# An antibody Fv against a PemK/MazF family toxin

The surface this antibody covers combines a proline-containing loop with helical stretches bearing aromatic, aliphatic and charged side chains. It belongs to a PemK/MazF family toxin from a Paenibacillus type II toxin-antitoxin system.

Target sequence: MLILPKDIYEVYREYNDDPSEGKRRPNLVIYVDGDDVYCLPITGTSPNKPPRHKDDYWKLEIEGWRDSQLTKRSWLLVNQAKIIDREDIERIHYIGPLQDEDWERLLLKNEEYENFLIELSKNRRVRSNKRSKSQ

Starting design: VH: EVQLVESGGGLVQPGGSLRLSCAASGFDFYYYAMHWVRQAPGKGLEWVAYIQTGSGDTSYADSVKGRFTISADTSKNTAYLQMNSLRAEDTAVYYCARPNLEYLLVLDYWGQGTLVTVSS VL: DIQMTQSPSSLSASVGDRVTITCRASQSIDNKLAWYQQKPGKAPKLLIYSASNLESGVPSRFSGSRSGTDFTLTISSLQPEDFATYYCQQTDDWPLTFGQGTKVEIK

Predicted structure:
């Protein structure tokens, strides 16, 4: 089966805090490297505005969710990229393609996230240096 | 070194307006939110307003909604608080504060404050 | 809104004393609580976040703990520079809300 970037598949995923409990969740394919499929999870849970948790800022609305064959308003979890095995995706349902406008919005949001990670890394290094000096 | 410097406080009559500034340095202003928190003389701390500087998203305390406007200029690394229809109960020292990047409601750096006095 | 009830309003203590300040949330906030120190004429300074995590550069004589909706700031051996007003703040939800403060004075 051909797995391509911009395609959305329904994928089973266990909750981290209860491995006996699971949820089928849409995942956007962003990159494929052999058997490793790089995905962003999709949620139906809207972000808090203003943000209450760090993840709220990194939810990106899929404006064309209907044309992508999603069943409700949905958000990409830009900060939660995961690698999924090709075999696991091939056993699950294809949903539809992300629309080009949503893909372009994702590229911009992902660039923002990558730059945020750089700023976070600088902030953590400064705090670490202060802790070392105080020892 | 992270620094936040407030300015623009002063004496104003009830119903008047003031604009406060918070000049930021020592970090990439775009990726942080900014808060205003005030403290009436001899009183505790009261949160006033928030802006996510990159997105422009804002939030306000109920006590100031419709009268105060928070804004930011990323090219100047400066946040602003436009205060209109001022009341005696708005008299306070106004602090700007930067939230932690990971703990969004935790205020890890504060400016020195600027005093606003609303008196007839 | 989440109300934070802080006690005592003030206390008098001597250098070397163990000082305990409490803060109660009106609802469950998990561990999402910060403590600030404010000296006269100065801005507040973050001491503790997430109930028990010490901010960088804060002396180890400061500690925080949680039991349900009750939170405690402890200074194990009070120093001259610790005479200040202390505030708790819930960090769980909007609007940000603070306790009314606890003034620690020289006995």
């Amino acid at each position: 089966m051909l797995i391509l970037p911009k395609d959305i598949y329904e994928v089973y995923r266990e909750y981290n805090d209860d491995p006996s409990e699971g949820k089928r969740r849409p995942n956007l394919v962003i990159y494929v490297d052999g058997d490793d499929v790089y995905c962003l999870p999709i949620t139906g849970t809207s972000p808090n505005k203003p943000p209450r948790h760090k993840d709220d800022y990194w939810k990106l609305e899929i404006e064309g969710w209907r044309d992508s064959q999603l069943t409700k308003r949905s958000w990409l979890l830009v900060n939660q990229a995961k690698i999924i095995d090709r075999e696991d995706i091939e056993r699950i349902h294809y949903i539809g393609p992300l629309q080009d406008e949503d893909w372009e919005r994702l590229l911009l949001k992902n660039e923002e996230y990558e730059n945020f990670l750089i700023e976070l890394s600088k902030n953590r290094r400064v705090r670490s240096n202060k802790r070392s000096k105080s020892q | 070194e992270v620094q936040l410097v407030e300015s623009g406080g002063g004496l104003v009559q009830p119903g008047g307006s003031l604009r406060l500034s918070c000049a930021a340095s020592g970090f990439d202003f775009y990726y942080y939110a900014m808060h205003w928190v005030r403290q009436a003389p001899g009183k505790g701390l009261e949160w006033v307003a928030y802006i996510q500087t990159g997105s422009g998203d804002t939030s306000y305390a109920d006590s100031v909604k419709g009268r105060f406007t928070i804004s930011a200029d990323t090219s100047k690394n400066t946040a602003y608080l436009q205060m209109n229809s001022l009341r005696a109960e708005d008299t306070a020292v106004y602090y700007c504060a930067r939230p932690n990047l990971e703990y969004l409601l935790v205020l890890d750096y504060w400016g020195q404050g600027t005093l606003v006095t609303v008196s007839s | 809104d989440i109300q934070m009830t802080q006690s005592p309003s003030s206390l008098s203590a001597s250098v070397g004393d163990r000082v305990t300040i409490t803060c109660r949330a009106s609802q469950s906030i998990d561990n999402k609580l910060a403590w600030y120190q404010q000296k006269p004429g100065k801005a507040p300074k973050l001491l503790i976040y997430s109930a028990s995590n010490l901010e960088s550069g804060v002396p180890s004589r400061f500690s925080g703990s949680r039991s349900g909706t009750d939170f405690t700031l402890t200074i194990s051996s009070l120093q001259p520079e610790d005479f200040a007003t202390y505030y708790c703040q819930q960090t769980d939800d909007w609007p940000l809300t603070f306790g009314q403060g606890t003034k620690v004075e020289i006995k």

Residues are numbered sequentially along each chain, not by an antibody convention. Nobody has measured binding here: every structure and outcome is computed.

## 1. Heavy Tyr31→Phe and Gln52→His

Heavy Tyr31 rests against target Asn115 and Phe116, and heavy Gln52 against target Tyr57. Would you expect these substitutions to help the antibody engage?

Prediction: Yes, they should help, and both are carried forward. Phe31 extends its contacts to target Glu112 and Glu119, while His52 stays on Tyr57. Losing the hydroxyl may let the ring settle closer to the helix, but neither substitution can be credited alone.

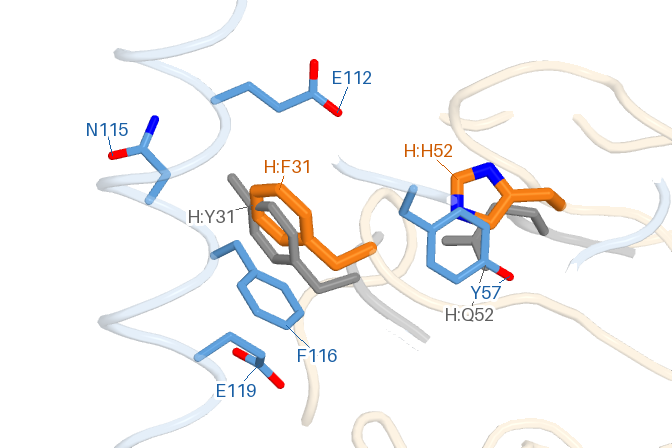
Heavy Tyr31→Phe and Gln52→His near target Tyr57, Asn115 and Phe116, with old side chains gray, new ones orange and target residues blue. In every panel, a dashed line is a polar contact in that particular model; the text counts only contacts that most of the models share.

## 2. Light Asp93→Leu and Trp94→Asn

Light Asp93 forms a salt bridge with target Arg52. Light Trp94 lies against target Pro50 and hydrogen-bonds to the Pro51 backbone. How does binding shift, if at all?

Prediction: It shifts downward. Leu93 and Asn94 still touch the loop, but the salt bridge and hydrogen bond disappear, along with some heavy-chain contacts to the prolines. Either substitution could be responsible.

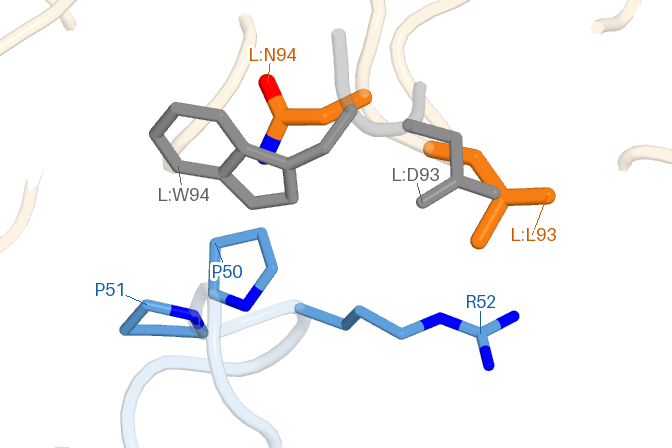
Light Asp93→Leu and Trp94→Asn beside target Pro50, Pro51 and Arg52.

## 3. Heavy Leu101→Lys

Heavy Leu101 nestles among target Phe116, Glu119 and Leu120. Relative to the best design so far, would lysine raise or lower binding?

Prediction: Lower it, and by a lot. Lys101 only grazes target Lys54 and Leu120, and heavy Glu102 loses its salt bridge to target Arg124. A charge probably suits this largely hydrophobic patch poorly.

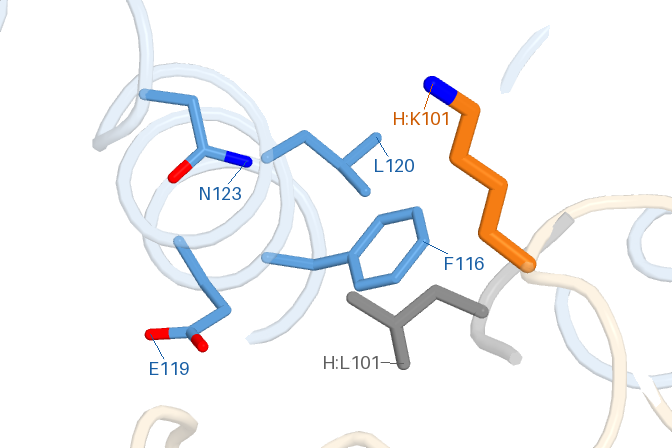
Heavy Leu101→Lys with target Phe116, Glu119 and Leu120.

## 4. Heavy Ser59→Lys

Heavy Ser59 touches target Pro50. Does the lysine variant show enhanced affinity?

Prediction: No, comparable, so serine stays. Lys59 keeps the proline contact and finds no charged partner, suggesting that this position has room to spare but offers lysine nothing extra.

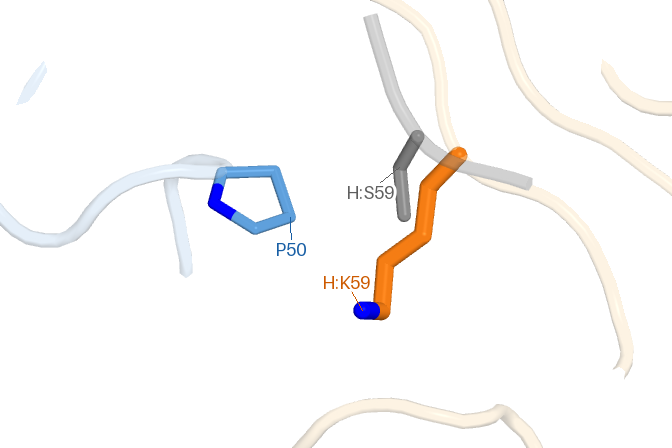
Heavy Ser59→Lys next to target Pro50.

## 5. Light Trp94→Met

Light Trp94, with its contact to target Pro50 and hydrogen bond to the Pro51 backbone, now changes alone. Is binding diminished with methionine?

Prediction: Yes, diminished. Met94 reaches Pro50 without the hydrogen bond, and light Asp92 loses its polar links to target Arg52. Tryptophan combines a broad ring with a hydrogen-bond donor, which may be why both variants lacking it fall behind.

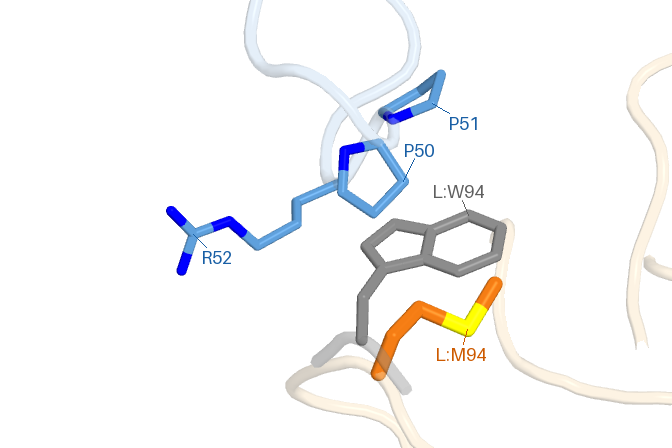
Light Trp94→Met beside target Pro50, Pro51 and Arg52.

## 6. Heavy Asp28→Ile

Heavy Asp28 hydrogen-bonds through its backbone to target Glu119, with the negative side chains close together. Would you expect isoleucine to help?

Prediction: No, it should hinder engagement. Ile28 removes the like-charge pairing and keeps both the hydrogen bond and the packing, so the contacts do not explain the decline.

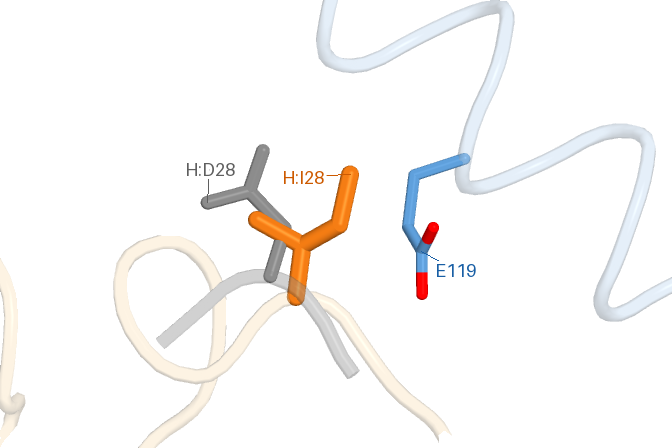
Heavy Asp28→Ile next to target Glu119.

## 7. Light Ser56→Gly

Light Ser56 only brushes target Lys130. Can you tell how binding shifts with glycine?

Prediction: It hardly shifts, and serine remains. Gly56 makes glancing contact with target Arg127, Lys130 and Arg131. The serine side chain apparently contributes little in this design.

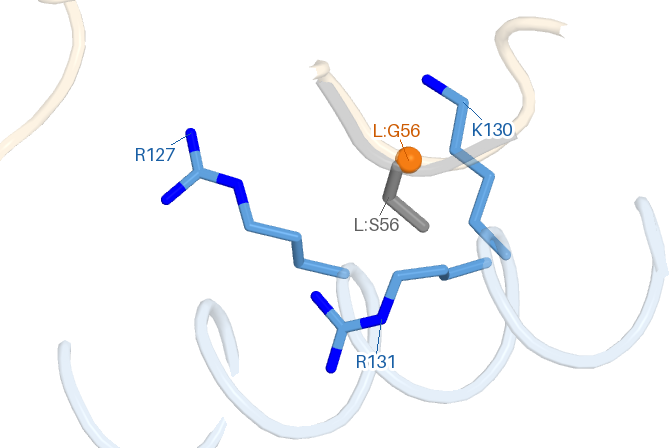
Light Ser56→Gly near target Arg127, Lys130 and Arg131, with the old binder laid onto the new pose.

## 8. Heavy Tyr30→Asn and Leu101→Trp

Heavy Tyr30 touches and hydrogen-bonds to target Glu112, while heavy Leu101 meets target Phe116, Glu119 and Leu120. Would these substitutions raise or lower binding?

Prediction: Neither, most likely, and they are not kept. The antibody repositions, with Asn30 making no lasting contact and Trp101 lying against target Lys54, Phe116 and Leu120. The patch seems to accept another hydrophobic residue, though a gain at one position could mask a loss at the other.

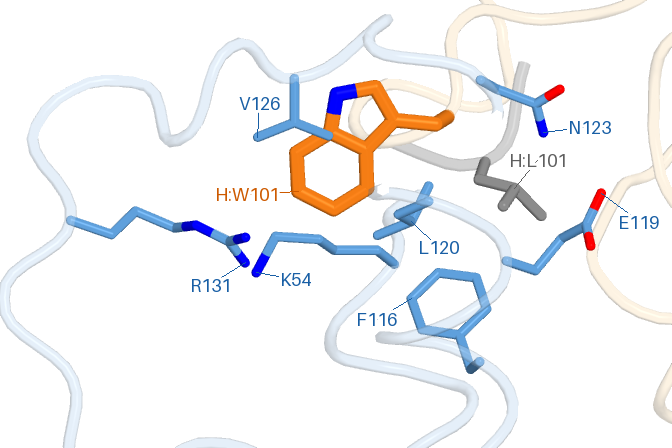
Heavy Leu101→Trp among target Lys54, Phe116, Glu119 and Leu120.

## 9. Heavy His52→Gln and Leu104→Pro

Heavy His52 contacts target Tyr57, and heavy Leu104 spans target Pro51, His53, Lys54 and Tyr57. Does this variant show enhanced affinity over the best design so far?

Prediction: No, comparable, so neither substitution is adopted. Gln52 still meets Tyr57, while Pro104 trades target Lys54 for Arg52. Similar coverage of the loop may explain the similar result.

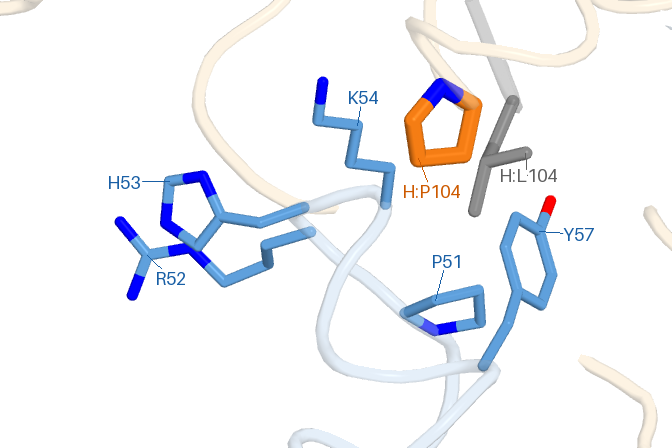
Heavy Leu104→Pro with target Pro51, Arg52, His53, Lys54 and Tyr57.

## 10. Heavy His52→Met

Heavy His52, against target Tyr57, now changes by itself. Is binding diminished with methionine?

Prediction: Yes, diminished. Met52 keeps that contact, but heavy Leu104 loses its own with Tyr57. Histidine and glutamine both have polar ends, which may suit this spot better than a thioether.

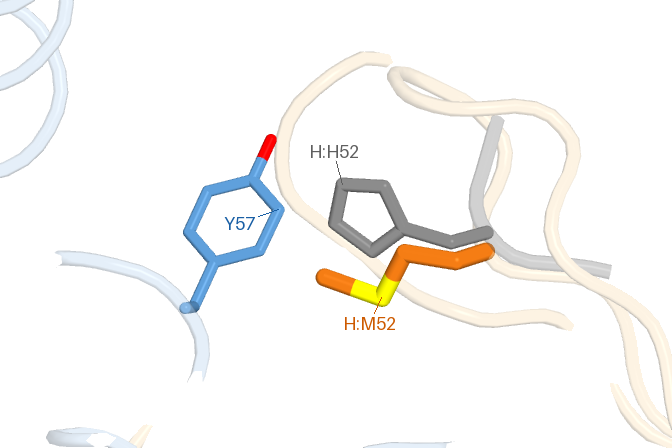
Heavy His52→Met beside target Tyr57.

## 11. Heavy Leu104→Tyr

Heavy Leu104 still sits against target Pro51, His53, Lys54 and Tyr57. Would you expect tyrosine to help?

Prediction: Yes, it should help, and it is carried forward. Tyr104 keeps those contacts and adds target Arg52, including a backbone-to-backbone hydrogen bond. Heavy Glu102 gains backbone-mediated hydrogen bonds to target His53 and Lys54. The ring probably seats CDR-H3 more snugly, outweighing contacts lost elsewhere on the target loop.

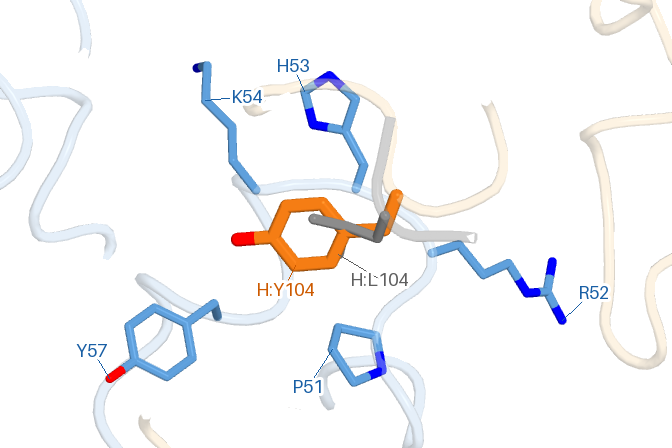
Heavy Leu104→Tyr with target Pro51, Arg52, His53, Lys54 and Tyr57.

## 12. Heavy Ala33→Gly

Heavy Ala33 has no lasting contact with the target. How does binding shift, if at all, without its methyl group?

Prediction: It shifts upward, and glycine is kept. Gly33 makes no lasting contact either, but heavy His52 gains target Pro51, and heavy Asp57 and Ser59 reach target Pro50, while some other contacts lapse. The effect looks indirect: extra room or flexibility may let CDR-H2 approach the prolines.

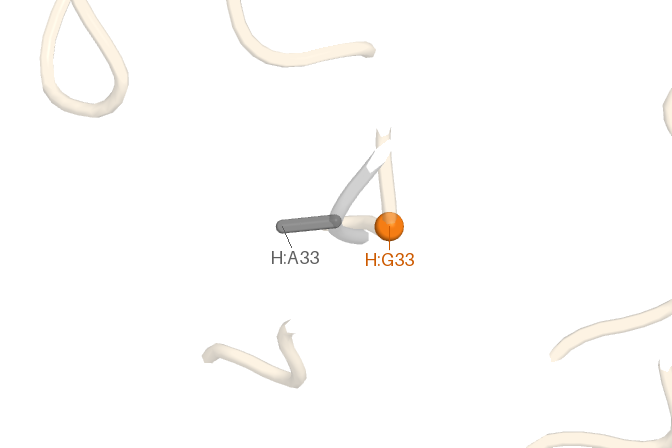
Heavy Ala33→Gly, with no target residue close enough to be drawn.

## 13. Heavy Tyr32→Pro

Heavy Tyr32 leans on target Glu119 and hydrogen-bonds to it and to Asn123. Would proline raise or lower binding?

Prediction: Lower it sharply, most likely. Pro32 has no stable target contact, the antibody shifts, and heavy Asp28 and Phe31 let go of Glu119. Proline lacks the hydroxyl and constrains the backbone, probably disturbing CDR-H1 more widely.

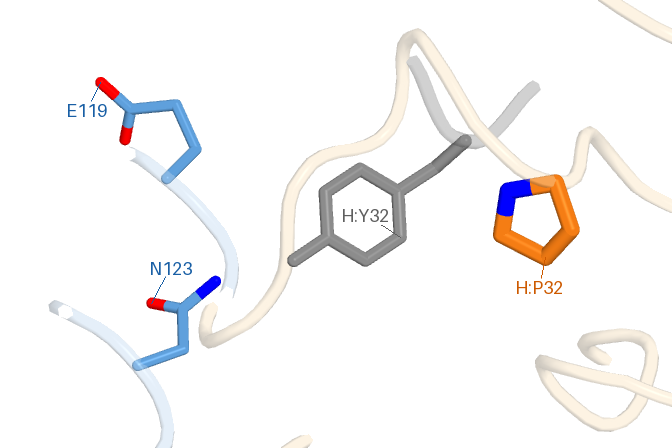
Heavy Tyr32→Pro near target Glu119 and Asn123.

## 14. Heavy Tyr103→Lys

Heavy Tyr103 rests on target His53. Does the lysine variant show enhanced affinity?

Prediction: No, greatly diminished. Lys103 finds no stable partner, and heavy Leu101 leaves target Phe116 for the Pro51–His53 stretch. The tyrosine ring may brace CDR-H3, and a positive charge may also be unwelcome near the target's arginines.

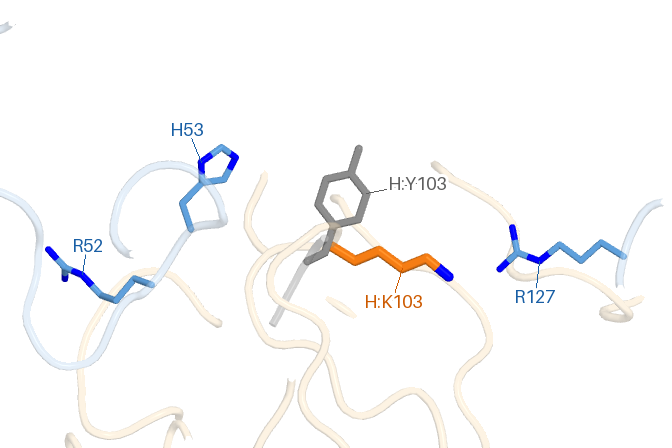
Heavy Tyr103→Lys near target Arg52, His53 and Arg127.

## What this target wants

The best design overall is variant 12, carrying heavy Tyr31→Phe, Gln52→His, Ala33→Gly and Leu104→Tyr. It is predicted to bind far better than the starting design, through a confidently modelled interface.

Final design: VH: EVQLVESGGGLVQPGGSLRLSCAASGFDFYFYGMHWVRQAPGKGLEWVAYIHTGSGDTSYADSVKGRFTISADTSKNTAYLQMNSLRAEDTAVYYCARPNLEYYLVLDYWGQGTLVTVSS VL: DIQMTQSPSSLSASVGDRVTITCRASQSIDNKLAWYQQKPGKAPKLLIYSASNLESGVPSRFSGSRSGTDFTLTISSLQPEDFATYYCQQTDDWPLTFGQGTKVEIK

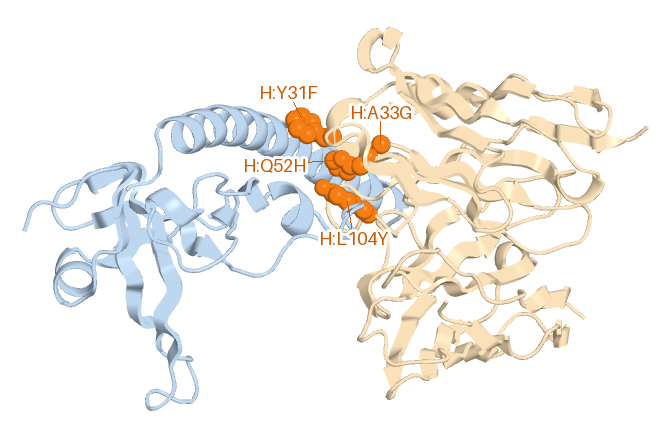
The whole final complex, with the target pale blue, the binder pale orange and side chains that differ from the start as orange spheres.

Along the target's Glu112–Asn123 helical face, the predictions favor an aromatic ring at heavy 31, a hydrogen-bonding tyrosine at heavy 32 and a hydrophobic side chain at heavy 101. Around target Pro50–Lys54, they favor tyrosines at heavy 103 and 104 and tryptophan at light 94. Heavy 52 appears to prefer a polar side chain against target Tyr57, and glycine at heavy 33 seems to ease the fit.

Acidic residues meet the target's arginines in the model: light Asp93 pairs with Arg52, heavy Glu102 with Arg124, and heavy Asp108 and light Glu55 with Arg127. None of these was substituted alone. Heavy 59 and light 56 tolerate the replacements tried.

The predictions argue most strongly against lysine at heavy 101 or 103 and proline at heavy 32. They also disfavor methionine at heavy 52 or light 94, and isoleucine in place of heavy Asp28, even though it removes an apparent charge conflict.